The starting design was a 75-residue helical minibinder, modelled against a helix and neighbouring loops of a rhamnan synthesis F family protein from Brachyspira hyodysenteriae.

Target sequence (possibly a single domain): MKRLAVFAGYDKDNIIDDYVVYYIKELKKISDIIYVSDCNMSDNELKKINDYCIHIINGRHEEYDFGSYKRGYLYAKENNILQNYDYLILCNDSCYGPLFDLENIINKMNDYDFGGISISKDLKIANHNYITSFFIYINKNIFNKDFFNNFIYDIKKEEDKMDIIKKYEFGLSKLMLDNNIELKGLFNDNGEFNRPYFNPLALIEEGYPFLKKHVLEKKVTVPLNIDELTNIIKIIKKIITI

Starting binder: MSSDDFSEEDRKFIRKMFPRTIMKMIRALDKDPDIGEDDFEDFIAKVLGEDEKKSLNESQKNILLLIFRIIKKLQ

The two are predicted to dock like this:
């Protein structure tokens, strides 16, 4: 199983943080990596990850994660790299992790045509299931299709962040559904609303390998009791000591 | 509802400590594992600074002590 990952990176201060270096090191164990920034990383910052990547695209493009996915995908396609792989991974630095062995996790996805770590449902805007955009897993039977290439090629700067969610995060899954491709996710919301943001501790106890950064930065989830506080501290300790 | 649940005021304080202060506490205790409960007042002054420490009420100090104990237990 040969895998190519396009890793979308962004930091407002142009830093490749330790958690990103760790994630890239773990990702290298299961895939080749094209790193694509949406910021102006210095050569010293890029040296932190250069040995783990087959190619780096650095610079501000203002198209967010999907714009980085576009650049990595098109580079690989135009340079006859993409055809050598069975799977494409589109992932980014919006999370801490992996908290568990990534090889064990990715091997559960070996029969996917199109999927990812998280499958969710949006009833207000999308009115369909979707694969969350922080980790998308795509078989060669899909990423070699004209409809997929055309979708990626047409990604552009959007003035409204909600348009990014509608057109690209929801839109990519809608494209699959419209082409009769089943969406597969390792973890779902289990009847809850957006578990990675609102119930991350229970999800991690089920084997979910990431913690969304916004959970810690936005303080969306606060422990109710000592047991939840203990679990959060365990997670933070694990992230820090890597 | 459980009596073991944190009060709303305690949850507000915990939210304020997330994640930066908790990360500082973990790093400091990993660097010097001999720090114990007898050192707690000096430890918190080092992590928060004297001015922020002086502004803590008893409930907030108890929350920080709880976090300290959890971190020590996990070492």
């Amino acid at each position: 199983m040969k895998r190519l990952a396009v890793f979308a990176g962004y930091d407002k201060d142009n830093i490749i943080d330790d958690y990103v270096v760790y994630y890239i090191k773990e990702l290298k164990k299961i895939s080749d990596i094209i790193y694509v920034s949406d910021c102006n990383m210095s050569d010293n910052e890029l040296k932190k990850i250069n040995d783990y990547c087959i190619h780096i695209i650095n610079g501000r493009h203002e198209e967010y994660d999907f714009g980085s996915y576009k650049r990595g995908y098109l580079y690989a396609k135009e340079n006859n790299i993409l055809q050598n792989y069975d799977y494409l991974i589109l992932c980014n630095d919006s999370c801490y992790g992996p908290l568990f062995d990534l090889e064990n996790i990715i091997n559960k996805m070996n029969d996917y045509d199109f999927g990812g770590i998280s499958i969710s449902k949006d009833l207000k805007i999308a009115n369909h299931n979707y694969i969350t955009s922080f980790f998308i897993y795509i078989n060669k039977n899909i990423f070699n299709k004209d409809f997929f290439n055309n979708f990626i090629y047409d990604i552009k700067k959007e003035e409204d962040k909600m348009d990014i969610i509608k057109k690209y995060e929801f839109g990519l899954s809608k494209l699959m559904l419209d082409n009769n491709i089943e969406l597969k996710g390792l973890f779902n919301d289990n009847g809850e609303f957006n578990r990675p943001y609102f119930n991350p501790l229970a999800l991690i106890e089920e084997g979910y390998p990431f913690l969304k950064k916004h959970v810690l930065e936005k303080k969306v989830t606060v422990p109710l009791n000592i047991d939840e506080l203990t679990n959060i501290i365990k997670i933070i300790k694990k992230i820090i000591t890597i | 509802m459980s009596s073991d649940d944190f009060s709303e005021e305690d949850r507000k304080f915990i939210r304020k400590m997330f994640p930066r202060t908790i990360m500082k506490m973990i790093r400091a205790l990993d660097k010097d594992p001999d720090i114990g409960e007898d050192d707690f007042e000096d430890f918190i002054a080092k992590v928060l600074g004297e001015d922020e420490k002086k502004s803590l009420n008893e409930s907030q100090k108890n929350i920080l002590l709880l976090i300290f104990r959890i971190i020590k237990k996990l070492q």

Binder helices 2 and 5 lay against the target's Leu229, Ile233, Ile236 and Ile240, while the binder's N-terminal loop and helix 1 followed the target loop from Lys219 to Asn225. All structures were computed, and every statement about binding is a prediction from a modelled interface, not a measurement. Each candidate carried mutations in the parent, the best binder up to that point.

The first candidate combined Phe18 to Ile, Ile70 to Ser and Ile71 to Leu. Phe18 had touched target Leu216 and Ile232, Ile70 had covered target Leu229, Thr230 and Ile233, and Ile71 had grazed Ile233. With these mutations introduced, predicted binding was far looser. No reliable pose emerged, though a small polar serine plausibly suited the greasy target helix poorly.

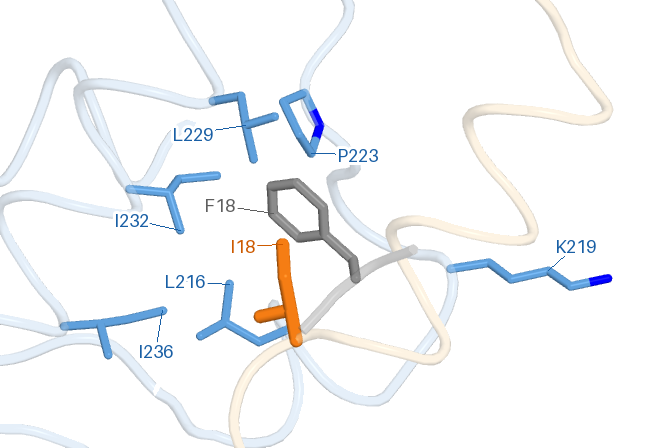
Phe18 to Ile near target Leu216 and Ile232, with the old side chain gray, the new one orange and target residues blue. Each close-up shows one of several predicted models, with close polar atoms joined by dashes; the discussion ignores those that don't recur across predictions.

Next came Phe18 to Tyr, Ile22 to Val and Leu66 to Ile. Ile22 had brushed target Ile233 and Ile236, and Leu66 had rested on target Ile226 and Leu229. The variant's predicted affinity was maintained, and the parent stayed. Tyr18 added target Ile236 to the old ring's contacts, while Ile66 lost Leu229. These conservative swaps apparently changed little overall.

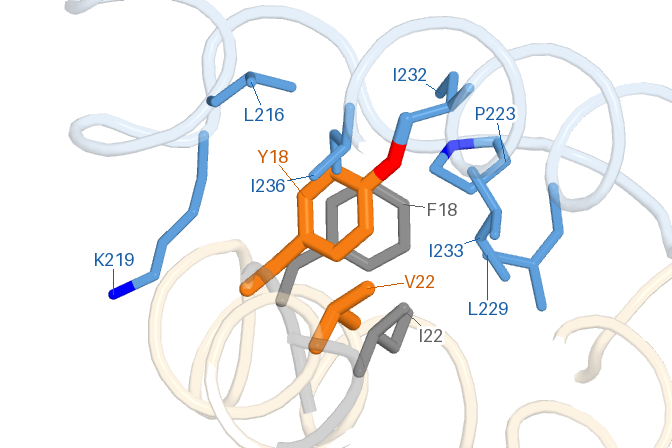
Phe18 to Tyr and Ile22 to Val near target Leu216, Ile232 and Ile236.

Phe18 to Tyr was then joined by Ile26 to Gln and Arg27 to Phe. Ile26 had lain against target Ile236, Lys237 and Ile240, with Arg27 just reaching Ile240. This candidate was dropped, being predicted to bind worse. Gln26 lost Ile236, and binder Asp30 lost its salt bridge to target Lys237, which may have outweighed new packing such as Phe27 against Ile240.

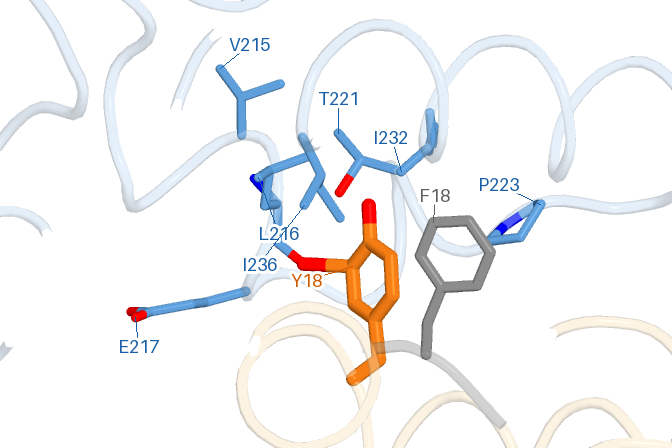
Phe18 to Tyr near target Leu216, Pro223 and Ile232.

Ile26 to Glu, Leu66 to Gln and Ile67 to His changed residues that had met target Ile236, Ile226 and Ile233, respectively. The computed binding verdict: greatly worsened. The binder could not be placed with confidence, probably because polar groups are costly to bury against hydrocarbon.

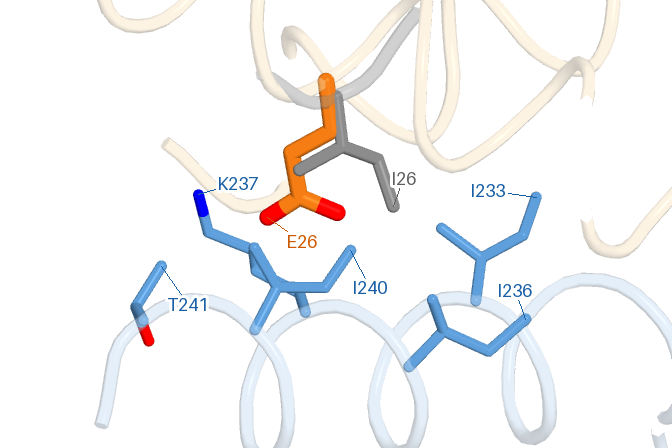
Ile26 to Glu, overlaid on the parent's pose, near target Ile236, Lys237 and Ile240.

Another candidate carried Arg15 to Tyr, Pro19 to Asn and Ile70 to Val. Arg15 had hydrogen-bonded to target Lys219, and Pro19, at the start of helix 2, had touched target Leu216. In predicted binding, this was a large step backward from the parent. There was no dependable pose from which to assign a cause.

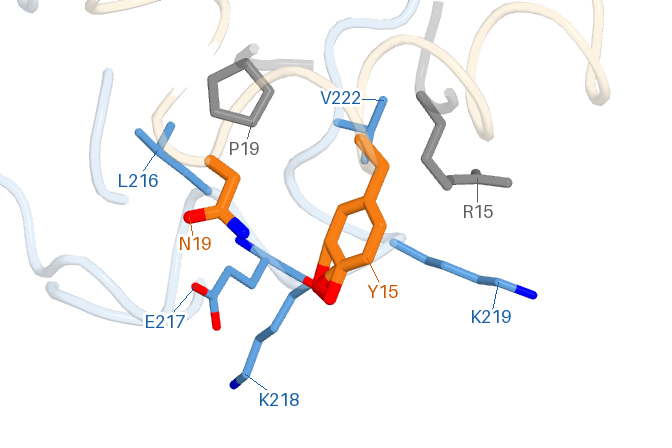
Arg15 to Tyr and Pro19 to Asn near target Leu216, Lys219 and Val222.

Phe6 to Trp enlarged a binder loop residue that had nestled against target Leu224, Asn225, Ile226 and Leu229. With this mutation, modelled binding held steady, and the parent was retained. Trp6 lost the packing and backbone hydrogen bond with Leu224, while binder Ser3 gained target Asn225. The bigger ring seemed to offer no net benefit.

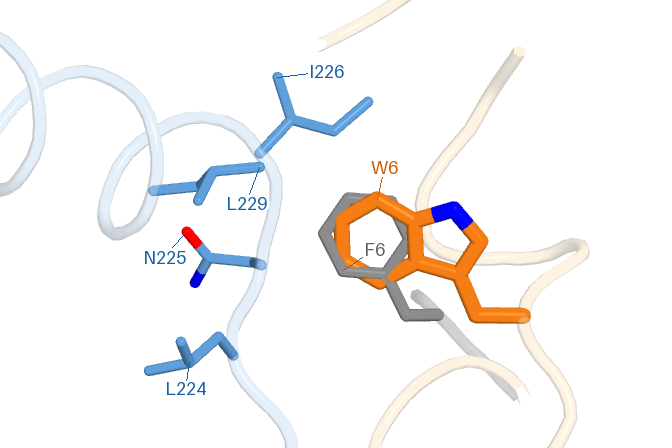
Phe6 to Trp near target Leu224 and Ile226, with the parent overlaid on the new pose.

Phe18 to Gly removed the ring that had met target Leu216 and Ile232 from the loop between binder helices 1 and 2. Predicted affinity increased greatly, and this became the parent. Gly18 made no lasting contact, but binder Arg15 and Pro19 reached target Glu217, and binder Arg27 paired with target Asp17 as the Asp30 salt bridge disappeared. Less bulk or a more flexible turn may have let the helices settle against the target's acidic patch.

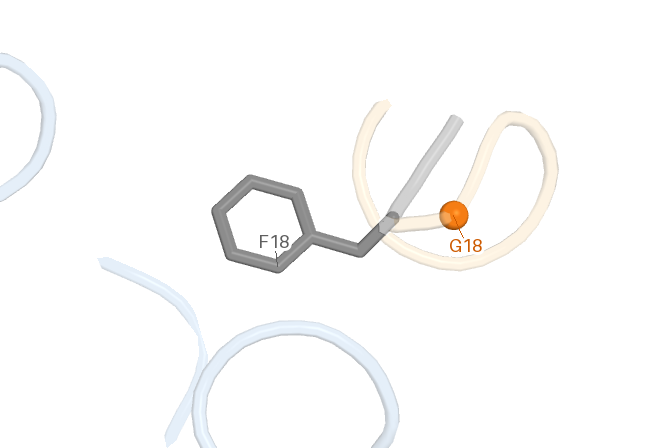
Phe18 to Gly, with the parent overlaid on the new pose and no target residue near enough to draw.

Arg15 to Glu, Arg20 to Lys and Leu66 to Gln followed. Arg15 had lain along target Glu217 to Lys219, Arg20 had formed salt bridges with target Asp11, Asp13 and Asp17, and Leu66 had touched target Ile226. The candidate was a drop, expected to bind far worse. Lys20 held no stable contact, Glu15 left Glu217, and Gln66 kept Ile226. Lysine may be unable to span several carboxylates as arginine does, and Glu15 may have been repelled.

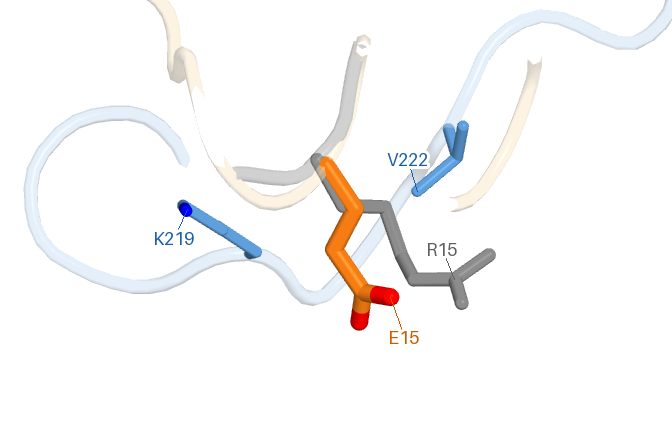
Arg15 to Glu near target Lys219 and Val222, with the parent overlaid on the new pose.

Met23 to Arg, Ile26 to Ala and Ile71 to Val were tried together. Met23 had contacted target Tyr19, Ile236 and Ile240, Ile26 had met target Lys237 and Ile240, and Ile71 had skimmed target Ile233. The verdict on modelled binding: much worsened. No trustworthy pose was found. Adding charge while trimming hydrocarbon probably spoiled the fit of helix 2.

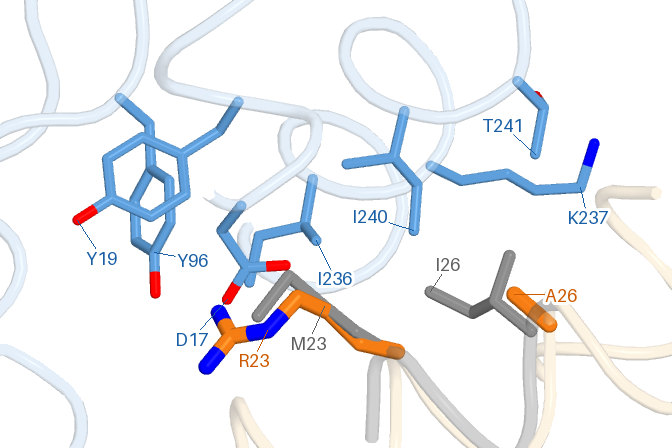
Met23 to Arg and Ile26 to Ala, overlaid on the parent's pose, near target Tyr19, Ile236 and Ile240.

Arg11 to Thr, Arg20 to Gln and Leu66 to Met altered residues that had engaged, in turn, target Val222 and Leu224, the aspartate cluster, and Ile226. For predicted binding, this was a long step back from the parent. The binder shifted, Thr11 lost Leu224, Met66 kept Ile226, and Gln20 merely grazed target Glu217. Losing the charge opposite the aspartates likely contributed.

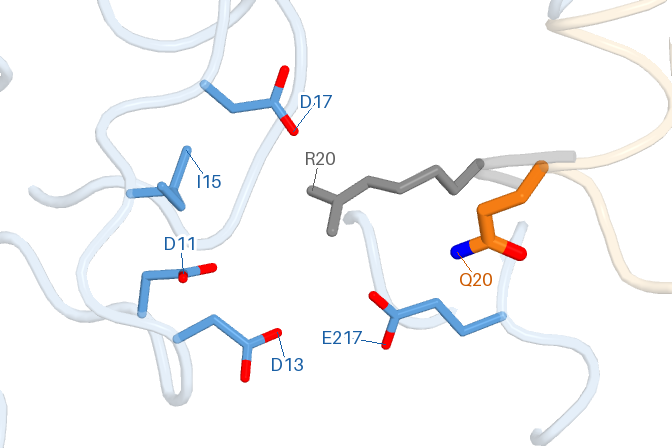
Arg20 to Gln near target Asp11, Asp13, Asp17 and Glu217.

The next candidate had Ser3 to Asn, Asp5 to Lys and Pro19 to Gly. Ser3 had brushed target Leu224 and Asn225, Asp5 had hydrogen-bonded to the target backbone at Leu224 and Ile226, and Pro19 had met target Tyr96, Leu216 and Glu217. Introducing these gave tighter predicted binding, and all three were carried forward. Each new residue touched the target only lightly, so the contacts did not explain the gain.

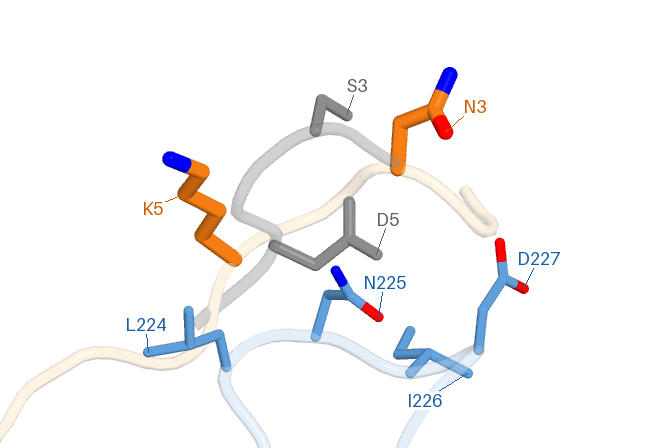
Asp5 to Lys and Ser3 to Asn near target Leu224 through Asp227.

Glu8 to Ser, Ile14 to Arg and Arg20 to Lys came next. Glu8 had grazed target Lys219, Ile14 had rested on target Val222, and Arg20 had held the aspartates. Computed affinity decreased sharply. In a shifted pose, Arg14 hydrogen-bonded to Val222, but Lys20 made no salt bridges and binder Phe6 lost its backbone bond to target Leu224. The new bonds apparently could not replace those anchors.

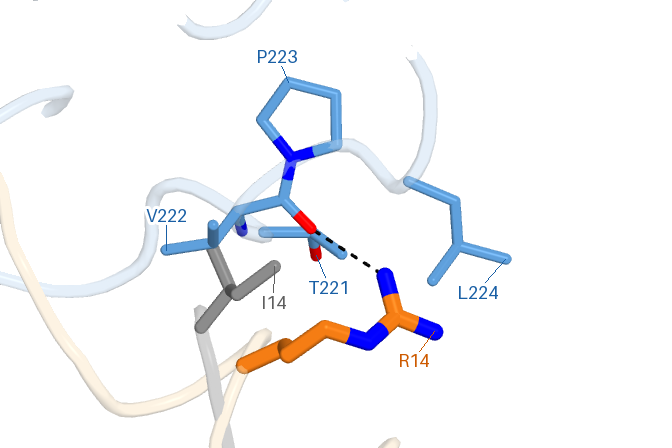
Ile14 to Arg near target Thr221, Val222 and Leu224, with the parent overlaid on the new pose.

Asp4 to Arg, Met23 to Ser and Leu66 to Ile were then combined. Asp4 had scarcely reached target Asn225 and Ile226, Met23 had lain among target Asp17, Tyr19, Ile236 and Ile240, and Leu66 had met Ile226. This was a keeper, predicted to bind better, and became the parent. Ser23 made only faint contact and Ile66 kept Ile226, while binder Asn3 and Arg4 gained hydrogen bonds to the target backbone at Ile226. The better-seated N-terminus may have driven the gain.

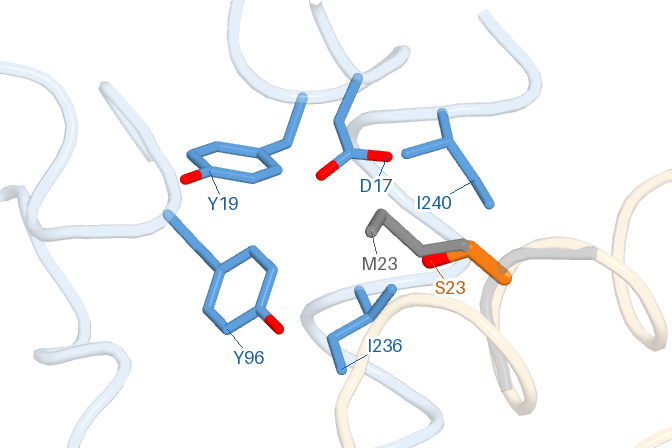
Met23 to Ser near target Asp17, Tyr19, Ile236 and Ile240.

Arg27 to Lys changed a residue that had paired with target Asp18 and hydrogen-bonded to the backbone of target Ile240. The predicted binding verdict: steady, with the parent retained. Lys27 lost the hydrogen bond but kept the salt bridge, suggesting that a positive charge sufficed here.

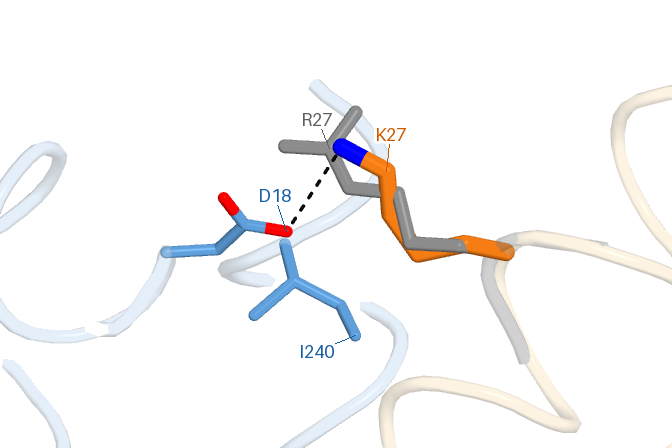
Arg27 to Lys near target Asp18 and Ile240.

Gly19 to Ala added a methyl group where glycine had just brushed target Tyr96 and Leu216. In modelled binding, it was a large step backward. Ala19 pressed against target Tyr96 and Ile236, binder Arg27 lost its packing with target Asp18, and binder Asp30 traded target Thr241 for Lys237. Helix 2 may have been nudged, although size alone seemed insufficient as a reason, since earlier parents had accommodated proline here.

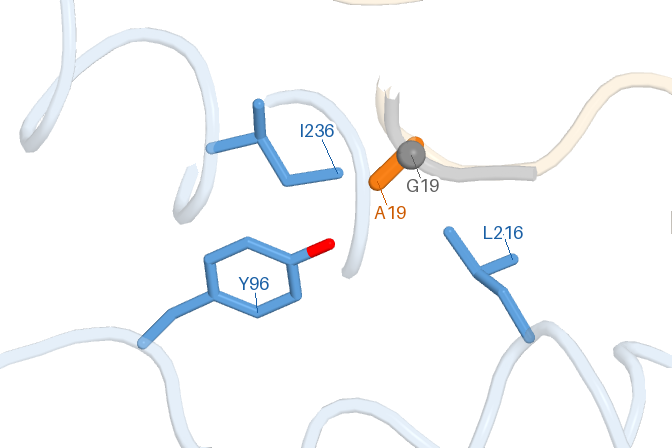
Gly19 to Ala near target Tyr96, Leu216 and Ile236.

Arg11 to Gln came with Gly19 to Lys and Ile70 to His. Arg11 had hydrogen-bonded to the target backbone at Lys219, Val222 and Pro223, and Ile70 had covered target Leu229, Thr230 and Ile233. With these introduced, expected binding was far looser. Lys19 formed salt bridges with target Asp17 and Glu217 but sat near the like charge of target Lys213. Gln11 lost the hydrogen bonds and His70 kept only Thr230, losses that probably outweighed the new pairing.

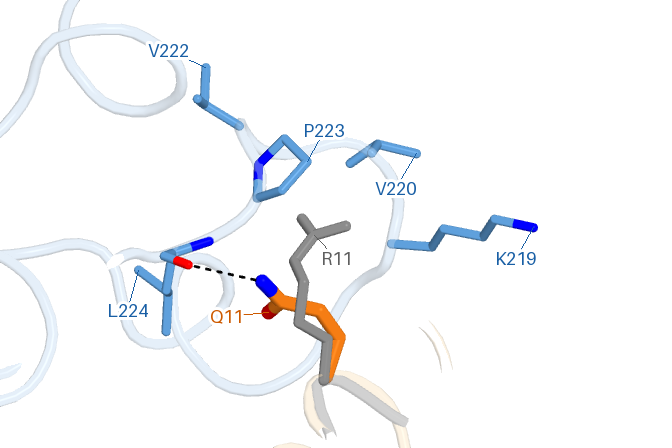
Arg11 to Gln near target Lys219, Val222 and Pro223.

Gly19 to Tyr, Ser23 to Tyr and Ile71 to Phe put rings at three positions that had hardly touched the target. Predicted affinity fell steeply. All three found packing partners, including target Leu216, Ile240 and Ile233, respectively, but binder Arg4, Arg11 and Arg15 each lost contacts. The added bulk may have pried the binder away from the target loop.

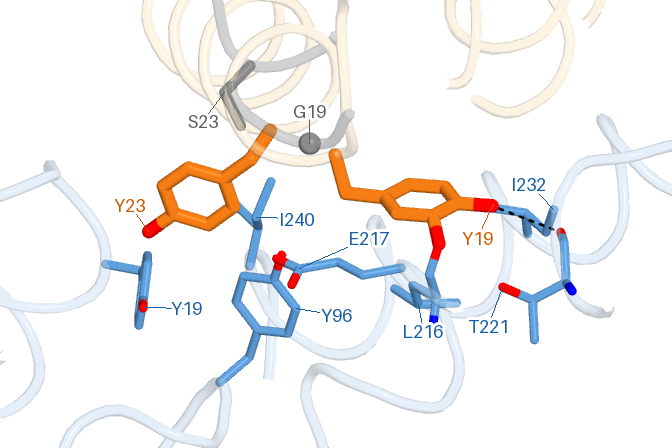
Gly19 to Tyr and Ser23 to Tyr near target Leu216, Ile232 and Ile240.

Arg15 to Ala was combined with Gly19 to Pro and Arg27 to Lys. Arg15 had touched target Glu217, Lys218, Lys219 and Val222, Gly19 had grazed target Tyr96 and Leu216, and Arg27 had paired with target Asp18. The prediction was no gain, no loss, so the parent stayed. Ala15 kept Glu217 and Lys218, Pro19 settled against Tyr96, Leu216 and Glu217, and Lys27 held Asp18. A new salt bridge from binder Glu8 to target Lys219 may have helped offset hydrogen bonds lost by binder Arg11.

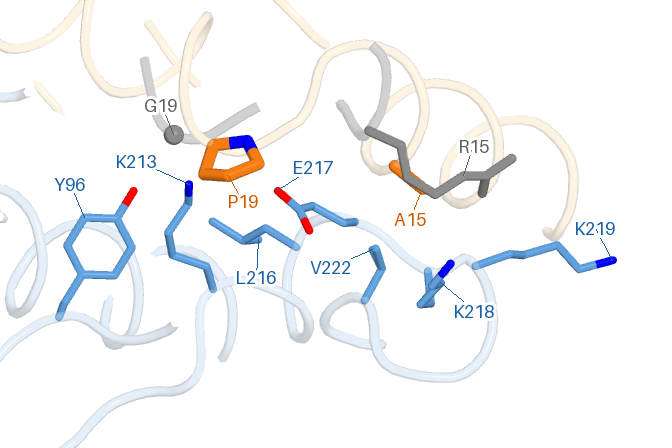
Arg15 to Ala and Gly19 to Pro near target Tyr96, Leu216, Glu217 and Lys218.

The best design carried Ser3 to Asn, Asp4 to Arg, Asp5 to Lys, Phe18 to Gly, Pro19 to Gly, Met23 to Ser and Leu66 to Ile. Its interface was modelled with confidence, and it was predicted to bind far better than the start.

Final binder: MSNRKFSEEDRKFIRKMGGRTISKMIRALDKDPDIGEDDFEDFIAKVLGEDEKKSLNESQKNILLIIFRIIKKLQ

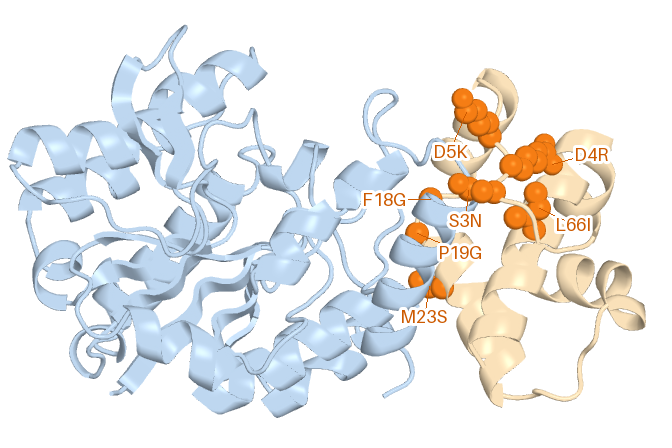
The final complex, with the target pale blue, the binder pale orange and side chains that differ from the start as orange spheres.

The predictions favored a binder that held three parts of this target. Along the target helix from Ile226 to Ile240, they favored aliphatic side chains at binder positions 26, 66, 67 and 70, alongside the unmutated Leu74. At the target's aspartates, they favored arginine at binder position 20 and either arginine or lysine at 27. Along the target stretch from Lys219 to Asp227, they favored binder Arg11, an aromatic ring at position 6 and an N-terminus hydrogen-bonded to the target backbone. Most of these preferences were inferred from combined mutations.

The clearest single predicted gain was glycine at binder position 18. Position 19 accommodated glycine or proline, whereas even alanine was strongly disfavored. The predictions also argued against polar residues on the aliphatic face, replacing Arg20, and adding bulk that gained local contacts at the expense of existing anchors.